Q: The target is an endonuclease from Bacteroidota, with this sequence: MQFKEGYHTYYIYIITNKAKTVLYTGVTNNLKIRLQQHQDNIEFNNPTFASRYQVHYLLYYEKFTWIQEAIVREKEIKGWRREKKLDLIKIINPDLNFLNDLFQ

The starting minibinder is: QKKKKLSKKEKKLLYELAKEIFKEFEPALANLSKKEQKEIKSIYKEILKDGGKNFNYLLEFFELQVKYNDDVAEIAKELVKKIKSQ

This is the structural model for those sequences.
């Protein structure tokens, strides 16, 4: 079952590699497509940092109605130290489970 | 202990990684002092200028990522070790 996305919805998200040593924060209007893009960039052209280091496991997301709110939030989180990002993630995902199945 | 000169492909990879790390984490640099931001930006400009050929600039760049960028610090440590093994 797929979550319905993209209709008046924007996401910020935090993804990691399998070892959970990298945290990458992004914003998108379609999280399912974006997660697939992070996995597949090698296939399409030049590898990105995320695709090269397998940074495509979802740990956290927030929904927004307005793109500017999502952009402001993304910039805020990108400026945080890793421990503060982990504190935020653990509020809703204390075991740091990969949440990708929510967006298949 | 094996000292092996990095191939042309490996040197290009280090250069591309430096560019990707800087581009993706530039907003995080805003939490650093203005002096620290200028230091990182100055080193990055030298890397762009020489196309990543001067390993001292690449080494210094990744060492600063270890120090200031805990989102990528473990990868940066690995890259520092690779450069130092030259």
């Amino acid at each position: 079952m797929q979550f319905k996305e993209g209709y008046h919805t924007y996401y910020i998200y935090i993804i990691t590699n399998k070892a959970k040593t990298v945290l990458y924060t992004g914003v998108t209007n379609n999280l399912k497509i974006r997660l697939q893009q992070h996995q597949d960039n090698i296939e399409f052209n030049n590898p990105t940092f995320a695709s090269r280091y397998q940074v495509h496991y979802l740990l956290y997301y927030e929904k927004f109605t307005w793109i500017q709110e999502a952009i402001v939030r993304e910039k805020e989180i990108k400026g945080w130290r890793r421990e503060k990002k982990l504190d935020l993630i653990k509020i809703i995902n204390p075991d740091l489970n990969f949440l990708n199945d929510l967006f298949q | 202990q094996k000292k092996k000169k990095l191939s042309k492909k490996e040197k290009k990879l280090l250069y591309e990684l430096a560019k990707e790390i800087f581009k993706e984490f530039e907003p995080a640099l805003a939490n650093l002092s203005k002096k620290e931001q200028k230091e990182i930006k100055s080193i990055y400009k030298e890397i762009l200028k020489d196309g990543g050929k001067n390993f001292n600039y690449l080494l210094e760049f990744f060492e600063l990522q270890v120090k200031y960028n805990d989102d990528v610090a473990e990868i940066a440590k690995e890259l520092v070790k690779k450069i130092k093994s030259q």

A: All effects on binding described here, like the structures behind them, are computed predictions and not laboratory measurements.

Q: The first trial is V72F. In the starting binder, V72 sits in a loop and rests against the target's F49. What happens?

A: V72F is predicted to strengthen binding, and this variant becomes the parent sequence, the best so far and the basis for the next substitution. F72 keeps the contact with F49 and also reaches the target's V22, while the binder's D70 loses touch with target R81. The larger ring probably covers this hydrophobic patch more fully than valine can.

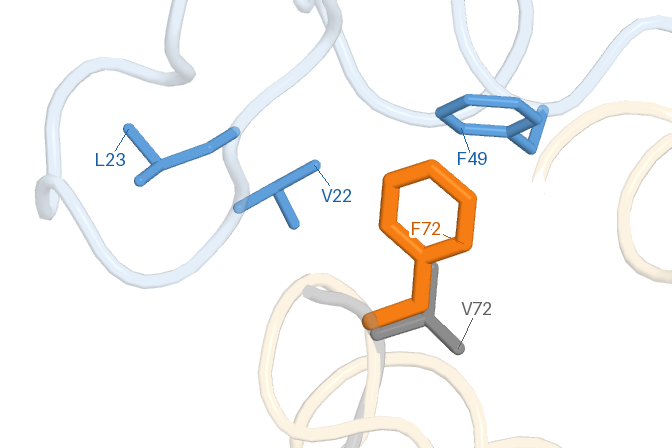
V72F is shown with target V22, L23 and F49, with the old side chain in gray, the new one in orange and target residues in blue. Dashes in these pictures mark polar contacts in a single prediction; the discussion ignores those that don't recur across predictions.

Q: What about F72Y, which adds a hydroxyl to the ring lying against target V22 and F49?

A: It underperforms the parent sequence in silico by a wide margin, so F72 stays. The binder has no reliable placement on the target, which leaves no new contacts to interpret. One possibility is that the hydroxyl finds neither room nor a hydrogen-bond partner in the patch.

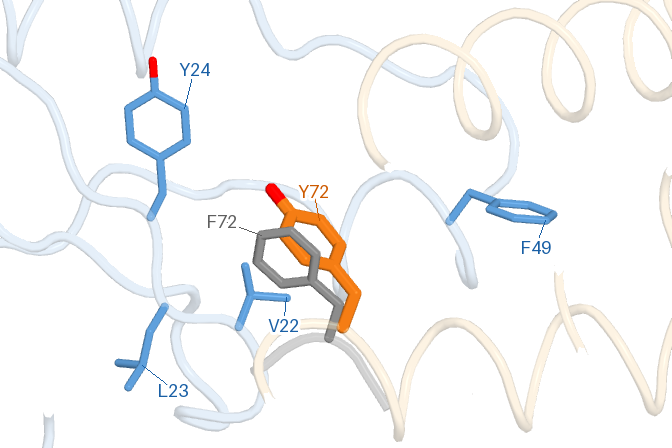
F72Y is shown with target V22, L23, Y24 and F49.

Q: Next door in the binder's loop, D71 touches target L23, R82 and K85, forming a salt bridge with K85. How does D71I fare?

A: It is predicted to weaken binding greatly and is set aside. Here too, no trustworthy arrangement of the complex emerges. Isoleucine cannot form a salt bridge, so a likely cost is the loss of a negative charge beside two basic target residues. Its branched side chain may also suit the loop poorly.

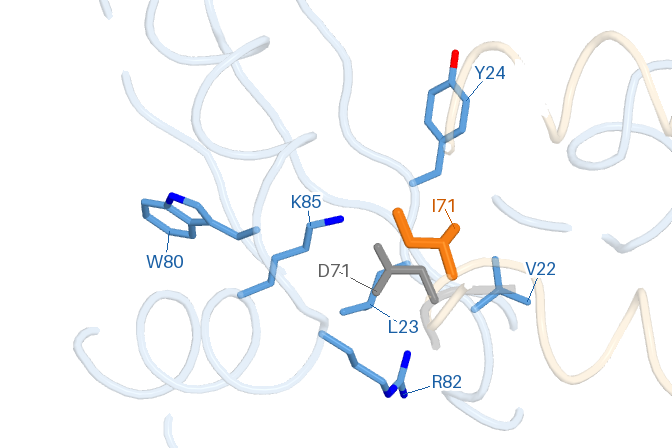
D71I, laid onto the pose of the parent sequence, is shown with target V22, L23, Y24, W80, R82 and K85.

Q: F72A replaces the ring that contacts target V22 and F49 with a methyl group. What is the result?

A: This variant underperforms in silico, and the parent sequence is unchanged. A72 makes no consistent contact with the target, and the binder's D71 no longer leans on target L23. Taken with valine and tyrosine, this suggests that position 72 does best with a side chain that is both large and fully nonpolar.

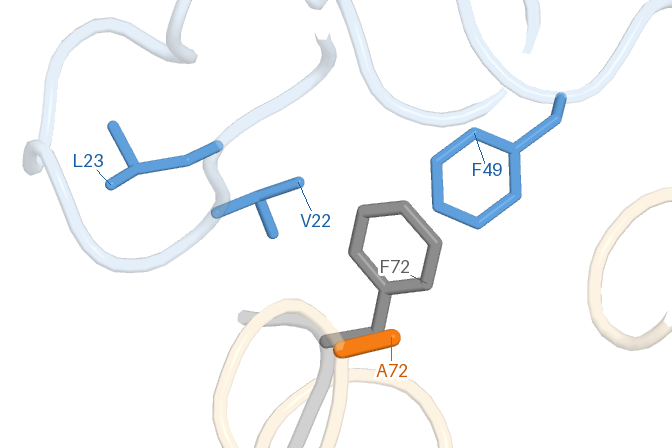
F72A is shown with target V22, L23 and F49.

Q: In the binder's fourth helix, E74 lies against target T21. What does reversing its charge with E74R do?

A: The reversal is predicted to weaken binding, so E74 is retained. Arginine still touches T21, but it brings a positive charge close to the target's R82. Repulsion between the two is the likely penalty.

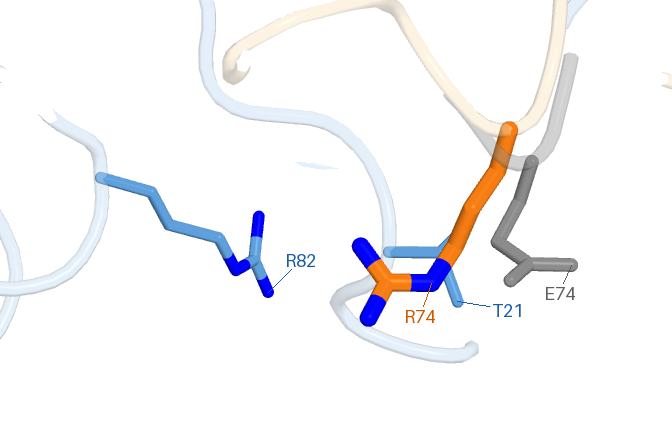
E74R is shown with target T21 and R82.

Q: In the binder's first helix, E24 contacts target Y24 and forms a salt bridge with target K78. How does E24Q compare?

A: It far outperforms the parent sequence in silico and is carried forward with V72F. Q24 stays against Y24 and, in place of the salt bridge, makes a hydrogen bond to the backbone of target T25, in a strand. The binder's E20 also settles against Y24 and hydrogen-bonds to it. Unlike a carboxylate, an amide can donate hydrogen bonds, and these new interactions plausibly outweigh the lost charge pair.

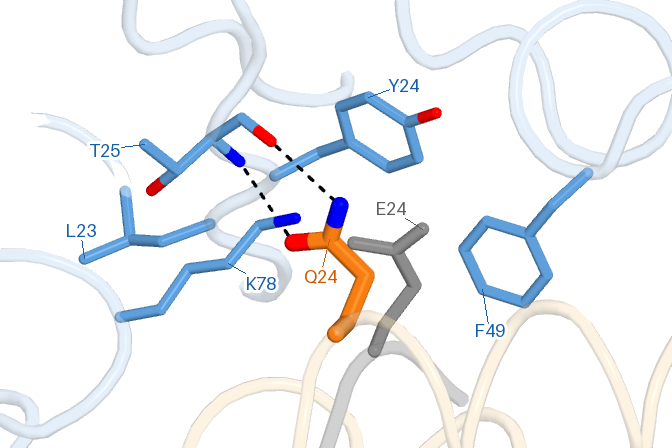
E24Q is shown with target L23, Y24, T25, F49 and K78.

Q: Earlier in that helix, L13 now touches target P47. What follows from L13M?

A: Binding is predicted to weaken sharply, and leucine stays. The binder docks differently, with M13 against the target's M1 and Q68. These contacts do not explain why so mild a substitution has so large an effect.

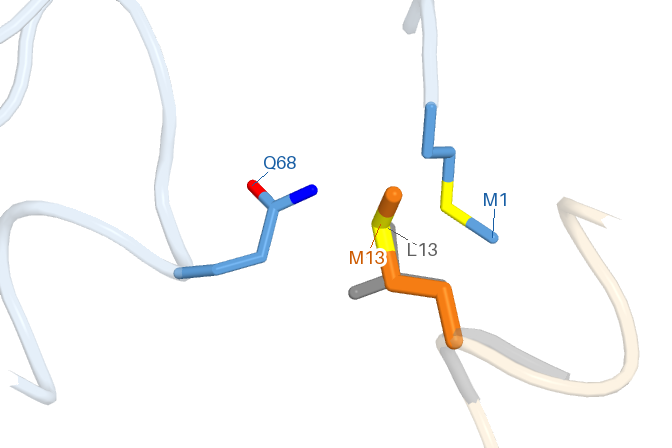
L13M is shown with target M1 and Q68, with the old binder laid onto the new pose.

Q: Back in the loop, the binder's D70 rests on target R82 and hydrogen-bonds to its backbone. What about D70E?

A: It falls far short of the parent sequence in silico and is not kept. The binder again sits differently, with E70 forming a salt bridge to target R34 and a hydrogen bond to target N41. Because the pose changes, the result may say little about how glutamate fits beside R82.

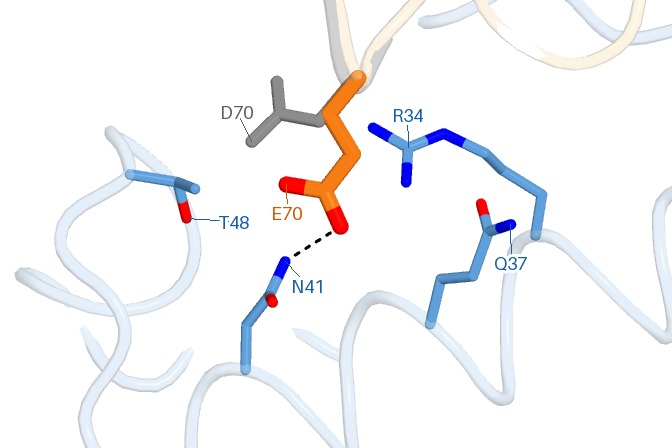
D70E is shown with target R34, Q37, N41 and T48, with the old binder laid onto the new pose.

Q: I75, in the binder's fourth helix, presses against target V22 and Y53. How does I75P do?

A: It is predicted to weaken binding, so isoleucine remains. P75 touches target V22, F49 and Y53, and binder D71 gains contact with target R82, but binder L17 loses contact with Y53. Proline lacks the backbone amide hydrogen used in helical hydrogen bonds, so it may distort the helix even while reaching the same patch.

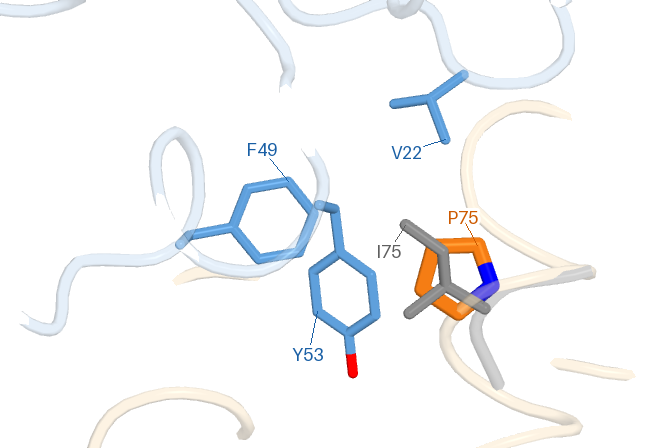
I75P is shown with target V22, F49 and Y53.

Q: That L17, in the binder's first helix, lies against target F49 and Y53 in the parent sequence. What does L17D do?

A: It is predicted to strengthen binding greatly, and the parent sequence now carries V72F+E24Q+L17D. D17 still touches both rings, while adding a salt bridge to target R52 and a hydrogen bond to Y53. Aspartate probably suits this spot because the aromatic patch is bordered by a charge and a hydroxyl that leucine cannot pair with.

Other contacts shift as well. Binder N31 meets target R81 and makes a backbone hydrogen bond with it, and binder D71 leans on target R82 instead of K85. Binder D70 loses its hydrogen bond to the R82 backbone, and the binder's K82 is no longer near the like charge of target R52.

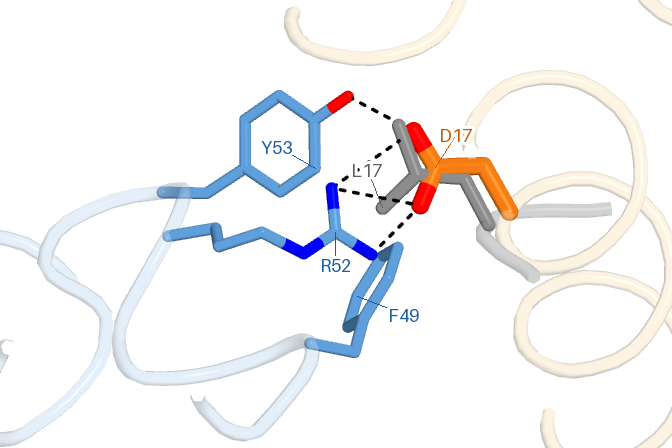
L17D is shown with target F49, R52 and Y53.

Q: Further along the first helix, the binder's P27 touches target K75 and K78. What is the effect of P27D?

A: Predicted binding is essentially unchanged, and the parent sequence keeps proline. D27 touches both lysines and forms a salt bridge with K75. That pairing may gain little more than it costs to draw the charges away from water.

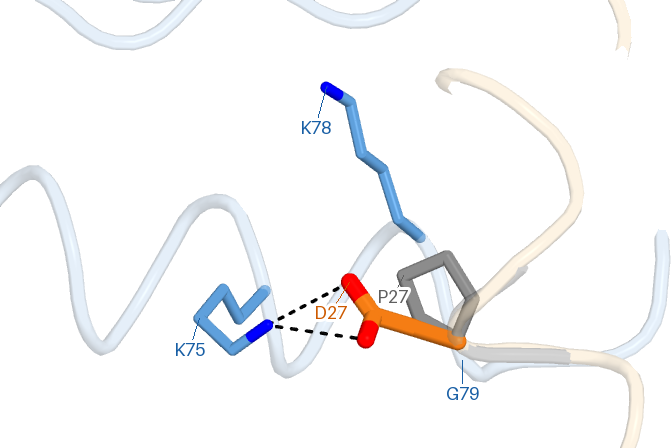
P27D is shown with target K75, K78 and G79.

Q: D70E comes up again, now in a parent sequence that includes L17D, where D70 simply rests on target R82. What happens here?

A: It performs about the same in silico, so D70 stays. E70 contacts target R81 and R82, with a salt bridge to the former and a hydrogen bond to the backbone of the latter, yet these bring no net benefit. The contrast with the earlier D70E trial suggests that the effect depends on the rest of the binder, with D17 perhaps helping to hold the pose.

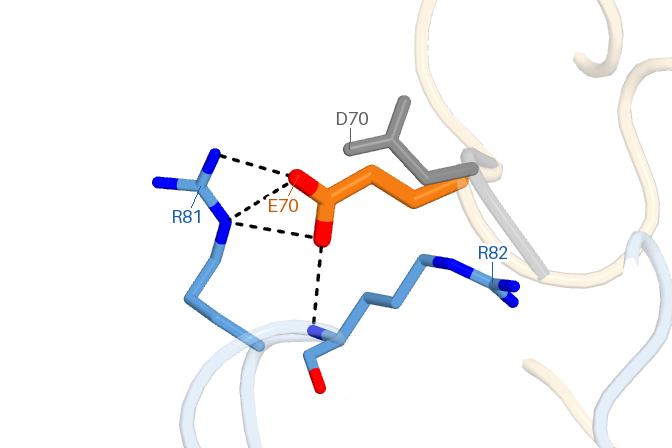
D70E is shown with target R81 and R82.

Q: E74N removes the charge from the binder residue lying against target T21. How does it compare?

A: It is level with the parent sequence in silico and is not adopted. N74 only grazes T21, so neither close contact nor a negative charge seems essential here. That fits the idea that arginine's problem is its positive charge.

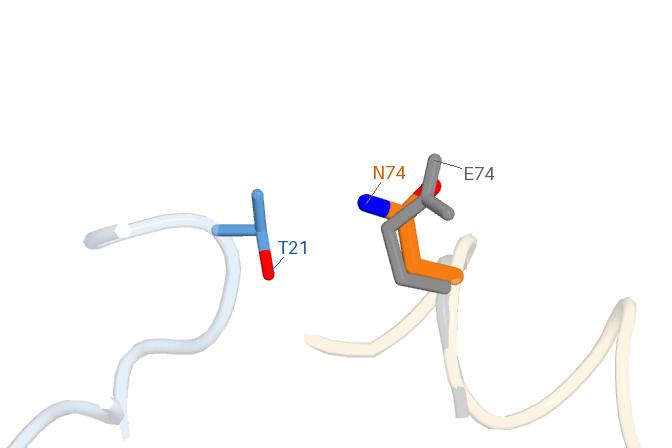
E74N is shown with target T21.

Q: E78, also in the binder's fourth helix, hardly reaches target Y53. What does E78Y change?

A: Predicted binding stays much as it is, and E78 is retained. Y78 does settle against Y53, but the added contact may be too peripheral to matter.

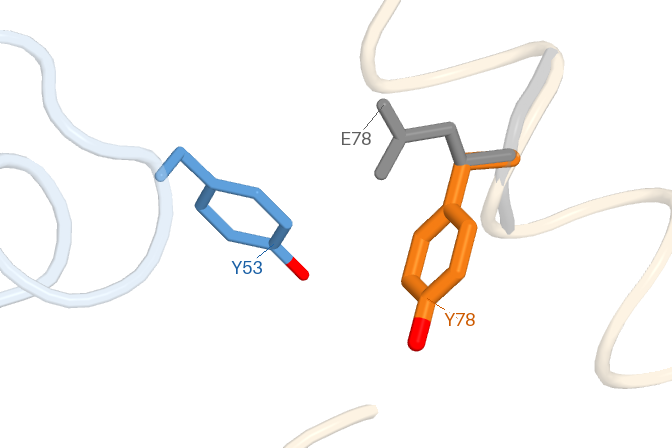
E78Y is shown with target Y53.

Q: D70G strips the side chain from the binder's loop residue that rests on target R82. What is the outcome?

A: There is no appreciable difference in silico, and the parent sequence stands. G70 merely brushes target T21 and R82, which suggests that the aspartate side chain contributes little in this setting.

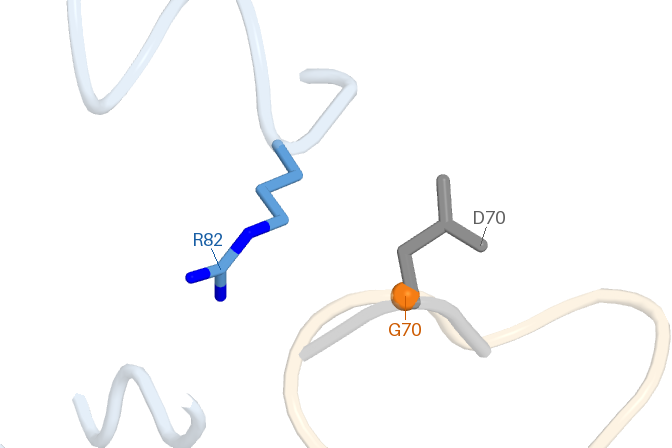
D70G is shown with target R82.

Q: What about P27L, at the binder's proline that touches target K75 and K78?

A: It is predicted neither to strengthen nor to weaken binding noticeably, so proline stays. L27 contacts the same two lysines. With proline, aspartate and leucine all faring alike, this position appears tolerant of quite different chemistry.

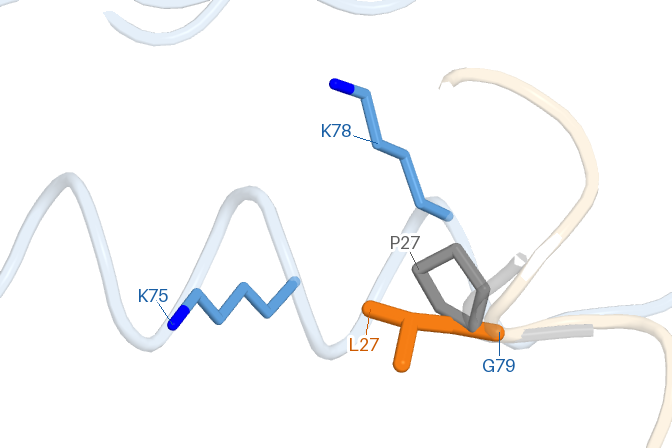
P27L is shown with target K75, K78 and G79.

Q: Which design is best overall?

A: The variant with V72F+E24Q+L17D, which far outperforms the starting binder in silico and has a confidently predicted interface. Its sequence is: QKKKKLSKKEKKLLYEDAKEIFKQFEPALANLSKKEQKEIKSIYKEILKDGGKNFNYLLEFFELQVKYNDDFAEIAKELVKKIKSQ

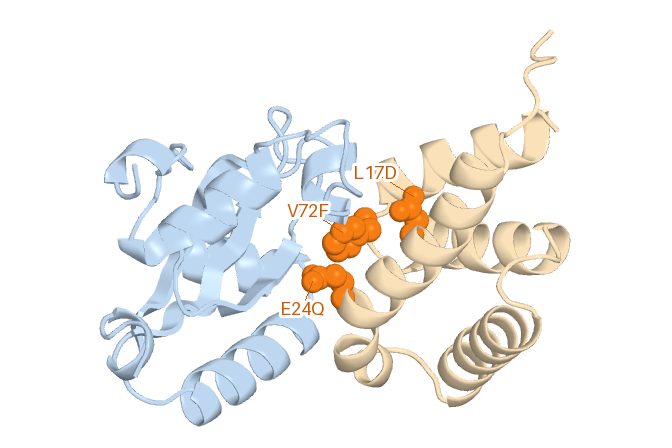
The whole final complex is shown with the target in pale blue, the binder in pale orange and the side chains that differ from the start as orange spheres.

Q: What does this target want from a binder?

A: The predictions favor a hydrophobic center with well-matched polar groups around it. At the center, the binder's F72 covers target V22, L23, Y24 and F49, supported by binder I75 on V22, F49 and Y53. Binder I21 also touches F49, though no trial varies it.

Around that center, they favor aspartate at binder position 17 to pair with target R52 and Y53, glutamine at 24 to reach the backbone of target T25, and aspartate at 71 to form salt bridges with target R82 and K85. Extra contacts from binder positions 27, 70 and 78 bring no predicted gain, so a new salt bridge or ring contact is not enough by itself.

The predictions argue against shrinking the binder's F72 or giving it a hydroxyl, replacing D71 with a hydrophobic residue such as isoleucine, putting proline at 75, or placing a positive charge at 74 near target R82. Even conservative substitutions call for care, since L13M and D70E each change the modelled pose and greatly weaken predicted binding in a binder that lacks D17.